Substitutions in a minibinder directed at an ACT domain-containing protein

The target is an ACT domain-containing protein from Eubacteriales.

Target sequence: MAKFKYLLVNQELLPAVYAKVVTAKSLLASGEAASATQAAKMAGISRSAYYKYKDGIFEYDPQNGREMLTLSLKLKDTKGVLSAVTAELYRLGANVLSINQSVPKNGVADVSLAVYTAEMSVDVDALMDCLNAVNGVRAVHLNN

Starting binder sequence: RDLLEELGAEVEEDDEGRTYYFIKFRKESPDETDEQLLQRILAVLDRLFEGRPRSFNIERQPDGSFDVVIVFFPDDNQ

All structures and binding outcomes described here come from computation, and none has been measured.

The first mutant, P62K, is predicted to be indistinguishable in binding from the starting design, which remains the parent sequence. Neither proline nor lysine at this binder loop position makes a lasting contact with the target.

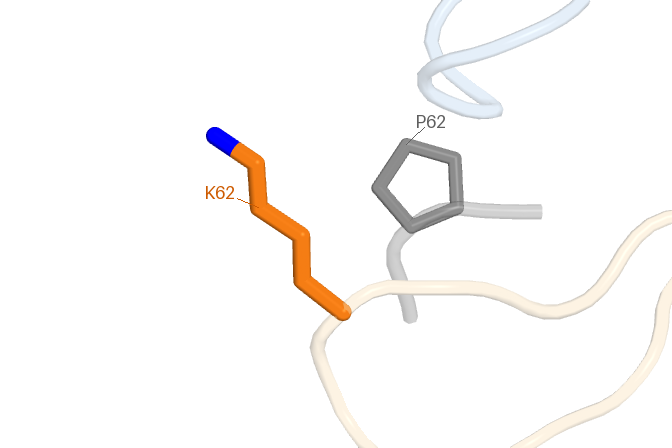
P62K, with the old side chain gray and the new one orange; target residues, blue in close-ups, are too distant to appear here. Dashes in these pictures mark polar contacts in a single prediction; some don't hold up in repeat predictions, and the text doesn't count them.

With I58V, predicted binding comes out about equal to that of the parent sequence, which is kept. In the binder's third strand, valine loses isoleucine's packing against target I99 but preserves the backbone hydrogen bond to it, suggesting that this packing is dispensable.

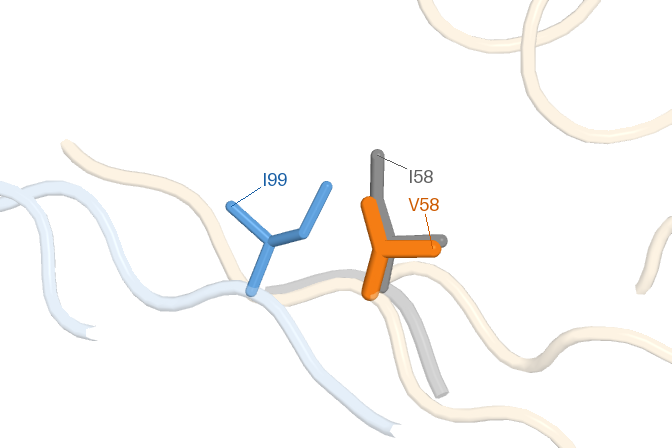
I58V beside target I99.

Introducing Q39M leaves the predicted affinity essentially unchanged, and the substitution is not retained. In the binder's second helix, glutamine hydrogen-bonds to target S83 and T86, whereas methionine rests against both and against A87. Nonpolar contact may compensate for the lost hydrogen bonds.

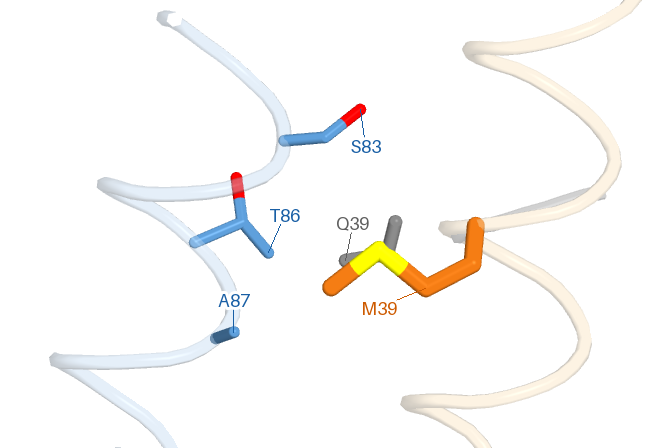
Q39M with target S83, T86 and A87.

The next change combines L38M, D46W, R54N and N57K; the modelled hold on the target is neither tighter nor looser, so the parent sequence stands. In the second helix, M38 keeps leucine's contacts with target T86, Y90, V96 and I99, while W46 lies against target T78 as well as K79. Loop residue N54 gives up arginine's salt bridge to target D77. In the third strand, K57 loses a hydrogen bond to the target I99 backbone and replaces another, to target D55, with a salt bridge. Gains and losses could be cancelling.

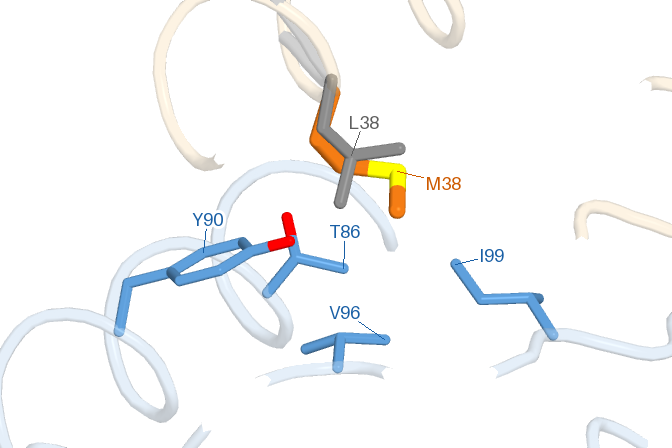
L38M with target T86, Y90, V96 and I99.

For the R54F mutant, the computed result is a gain in binding over the parent sequence. Phenylalanine forfeits the salt bridge to target D77 and only grazes target S102, V103 and P104, but binder F49 now settles against target D77 and K79. The benefit may therefore be indirect. Removing arginine need not be the explanation, since the combination containing R54N brings no gain. R54F is carried forward.

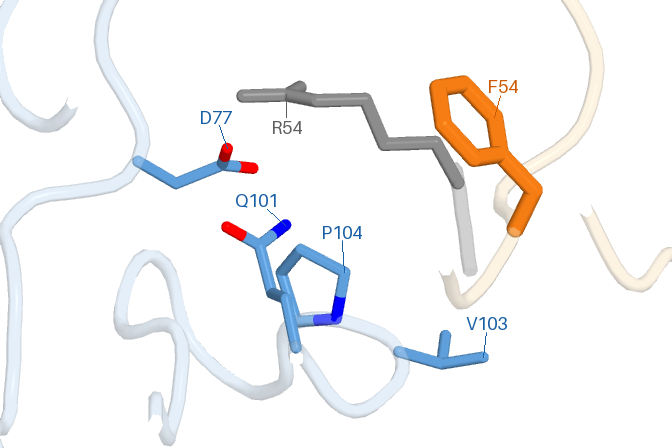
R54F with target D77, Q101, V103 and P104.

The mutant carrying F49K, I58V, P62K and F72Y is predicted to bind more tightly than the parent sequence. In the second helix, K49 forms a salt bridge with target D77, giving that carboxylate a positive partner again, and binder D46 gains a hydrogen bond to the target G80 backbone. V58 keeps its backbone bond to target I99, K62 brushes target L28 to G31, and position 72 in the fourth strand has no persistent contact before or after. Because I58V and P62K are each neutral in the starting design, F49K is a plausible contributor, although no mutant isolates it. All four substitutions enter the parent sequence.

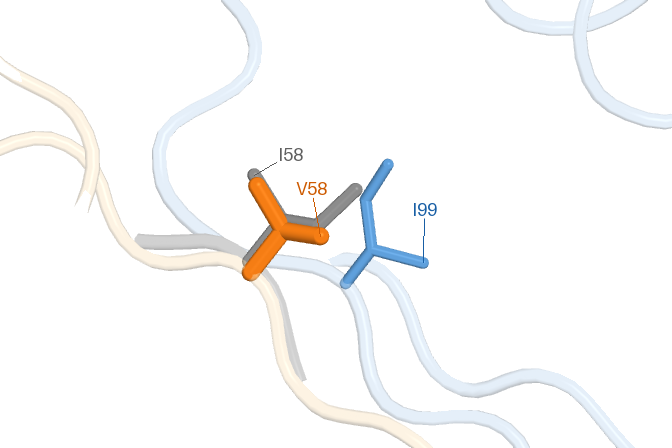
I58V, one of the combined substitutions, beside target I99.

With L38F, predicted binding comes out weaker, and leucine is retained. Leucine reaches from the binder's second helix to both the target helix, at T86 and Y90, and the target strand, at V96 and I99. Phenylalanine keeps only the strand contacts. As methionine also reaches both in an earlier combination, the site appears to suit an aliphatic chain better than a rigid ring.

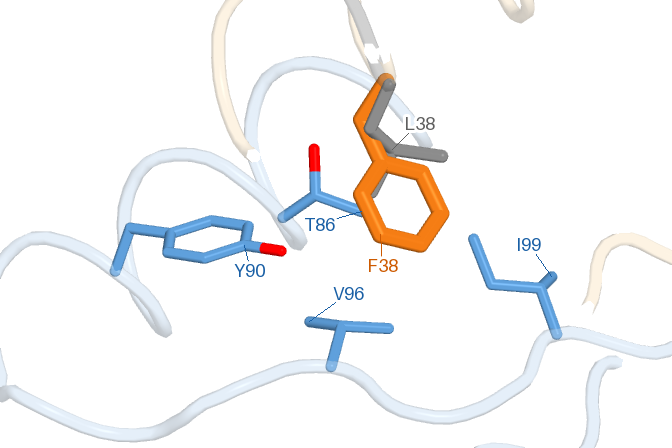
L38F with target T86, Y90, V96 and I99.

Introducing K62R has no appreciable effect on computed affinity, so lysine stays. Arginine loses the glancing contact between this binder loop and target L28 to G31, which suggests that the contact contributes little.

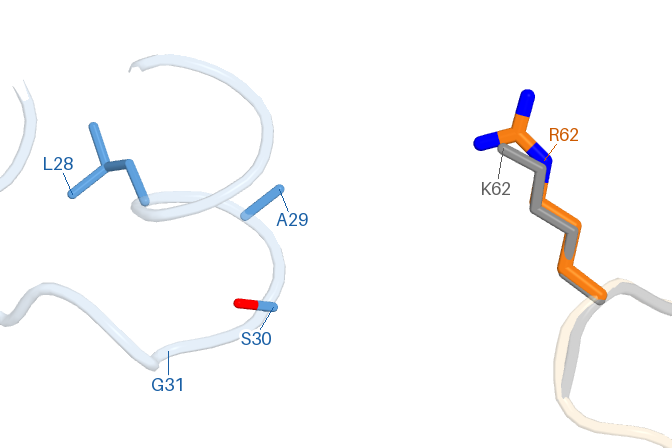
K62R with target L28, A29, S30 and G31.

When the change is S55A, the modelled hold is neither tighter nor looser, and the parent sequence is kept. Either side chain in the third strand lies against target S102, so the serine hydroxyl seems unnecessary.

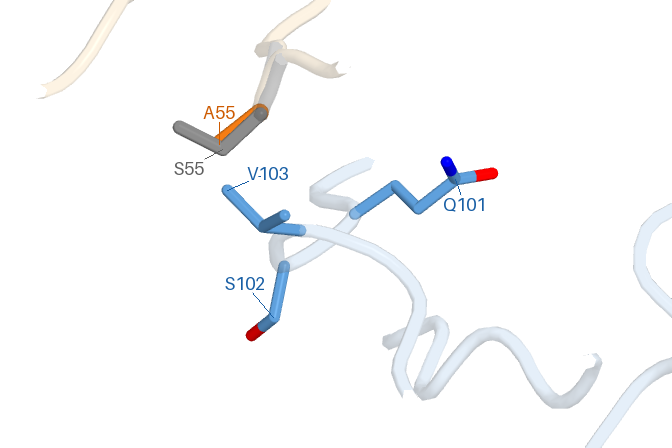
S55A with target Q101, S102 and V103.

For the mutant combining D34V, D46Y, F56M and D67V, the predicted result is a large loss of binding, and none is carried forward. In the third strand, M56 keeps the backbone hydrogen bond to target Q101 but loses phenylalanine's contact with target L82. Y46 hydrogen-bonds to the target backbone at T78 instead of G80, and the salt bridge from binder E50 to target K79 disappears. Binder positions 34 and 67 still only skim target Y90 and Y51, respectively. Lost hydrophobic packing and disturbed polar contacts are both plausible causes, but they cannot be separated.

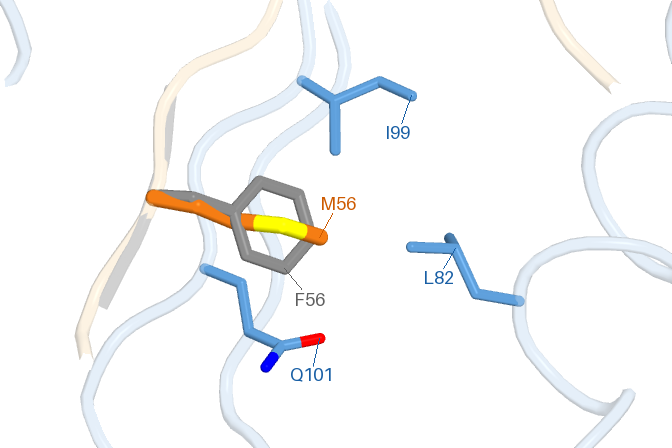
F56M with target L82, I99 and Q101.

The mutant carrying E12I, Q39E, E50N and F66I is expected to bind far more loosely than the parent sequence, and it is discarded. Its placement on the target is too uncertain for new contacts to be described. In the parent sequence, E12 and E50 form salt bridges with target R47 and K79, Q39 hydrogen-bonds to target T86 and the S83 backbone, and F66 lightly touches target V96. The substitutions remove both bridging charges and replace a hydrogen-bond donor with a carboxylate, any of which might contribute.

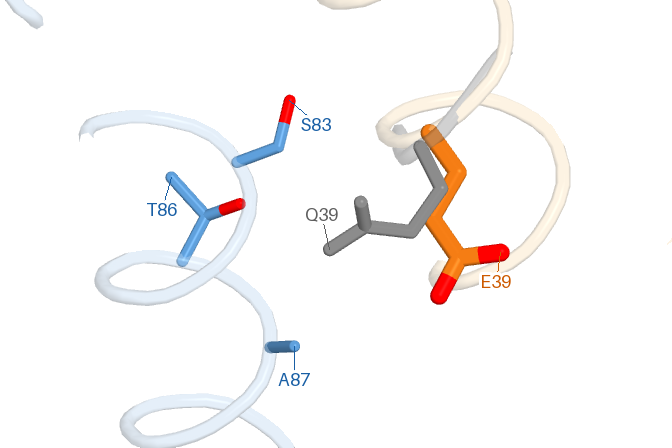
Q39E with target S83, T86 and A87.

With Q78Y, computed binding is about equal to that of the parent sequence, which stands. The binder's terminal glutamine makes only marginal contact with target K105, and tyrosine finds no stable partner.

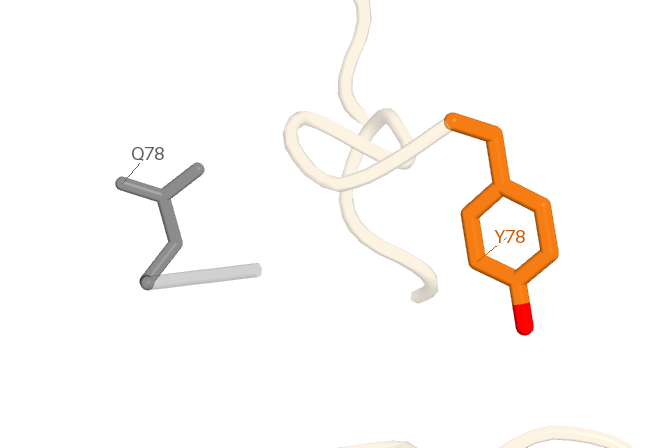
Q78Y, with the old binder superimposed on the new pose and no target residue near enough to draw.

Introducing D34N leaves the predicted affinity much as it is, and aspartate is kept. Both residues, in the second helix, only graze target Y90, so the charge seems unimportant here.

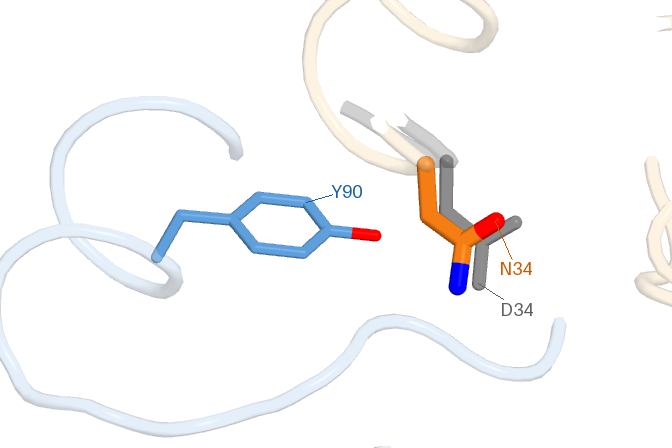
D34N beside target Y90.

The change Y20L makes the modelled hold neither tighter nor looser and is not adopted. In the binder's second strand, tyrosine rests on target S48, whereas leucine rests on target Y51, apparently an even exchange.

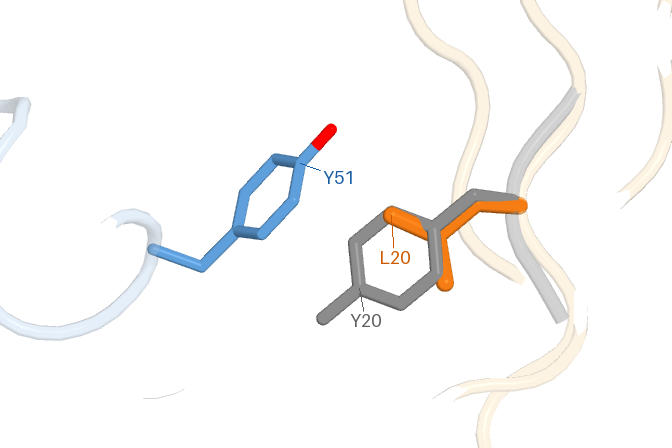
Y20L beside target Y51, with the old binder superimposed on the new pose.

For the mutant combining E10Q, E12K, S55L and N57L, the computed result is a loss of binding, so the parent sequence is retained. The binder's first strand loses its salt bridges from E10 and E12 to target R47. L55 still touches target S102, while L57 trades hydrogen bonds to target D55 and the I99 backbone for packing against N100. The binder also shifts, bringing F56 and V58 against target I99 and taking E59 off target S98. The lost polar pairings are a likely cause, though no single substitution can be blamed.

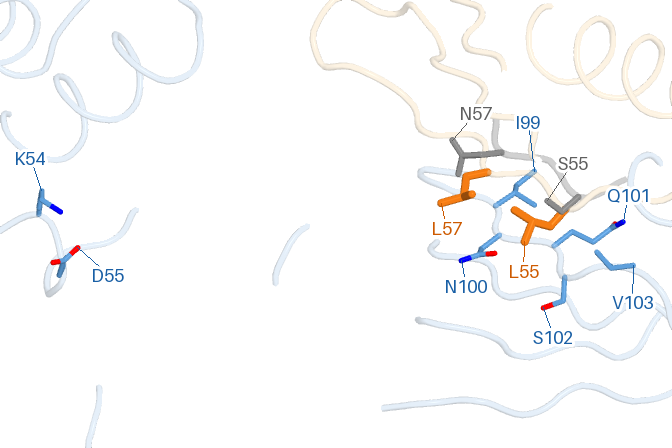
N57L and S55L with target K54, D55 and I99 to V103.

The E59Q mutant is predicted to bind about as tightly as the parent sequence, which is kept. In the third strand, glutamine loses the salt bridge to target K54 and the packing against S98, but hydrogen-bonds to the target L97 backbone, while binder V58 gains contact with target I99. These changes may offset one another.

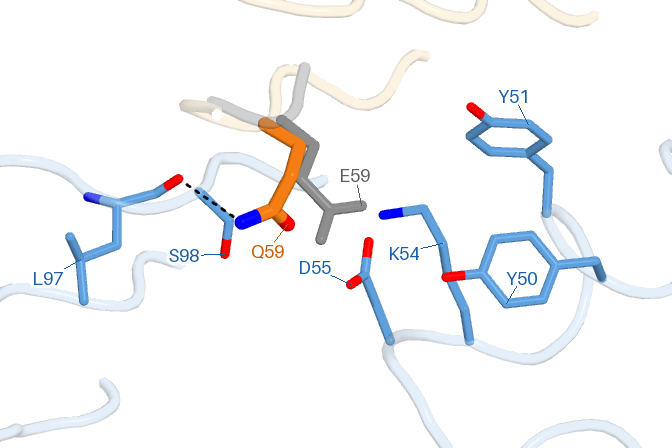
E59Q with target Y50, Y51, K54, D55, L97 and S98.

The best design overall carries F49K, R54F, I58V, P62K and F72Y. It is predicted to bind far better than the starting design, and its interface is modelled with confidence.

Final binder sequence: RDLLEELGAEVEEDDEGRTYYFIKFRKESPDETDEQLLQRILAVLDRLKEGRPFSFNVERQKDGSFDVVIVYFPDDNQ

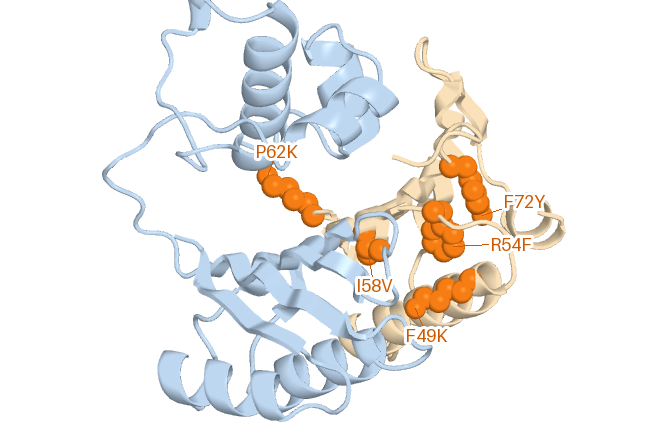
The final complex, with the target pale blue, the binder pale orange and the side chains that differ from the start shown as orange spheres.

The predictions favor a binder whose third strand pairs with the target through backbone hydrogen bonds from positions 56, 58 and 60 to target Q101, I99 and L97. Hydrophobic side chains adjoin this pairing: an aliphatic residue at 38 between the target helix and strand, and L42 and F56 against target L82. Around them, the favored design places acidic residues at 10 and 12 for target R47, D46 and E50 near target K79, lysine at 49 for target D77, and a polar residue at 57 for target D55, although these assignments rest on combined substitutions. Phenylalanine is preferred to arginine at 54, while binder positions 20, 34, 55, 58, 59, 62 and 78 tolerate the single substitutions tried, and 39 accepts methionine. The predictions argue against phenylalanine at 38, and against combinations that strip the acidic partners from target R47 and K79 or give up the contact between binder F56 and target L82.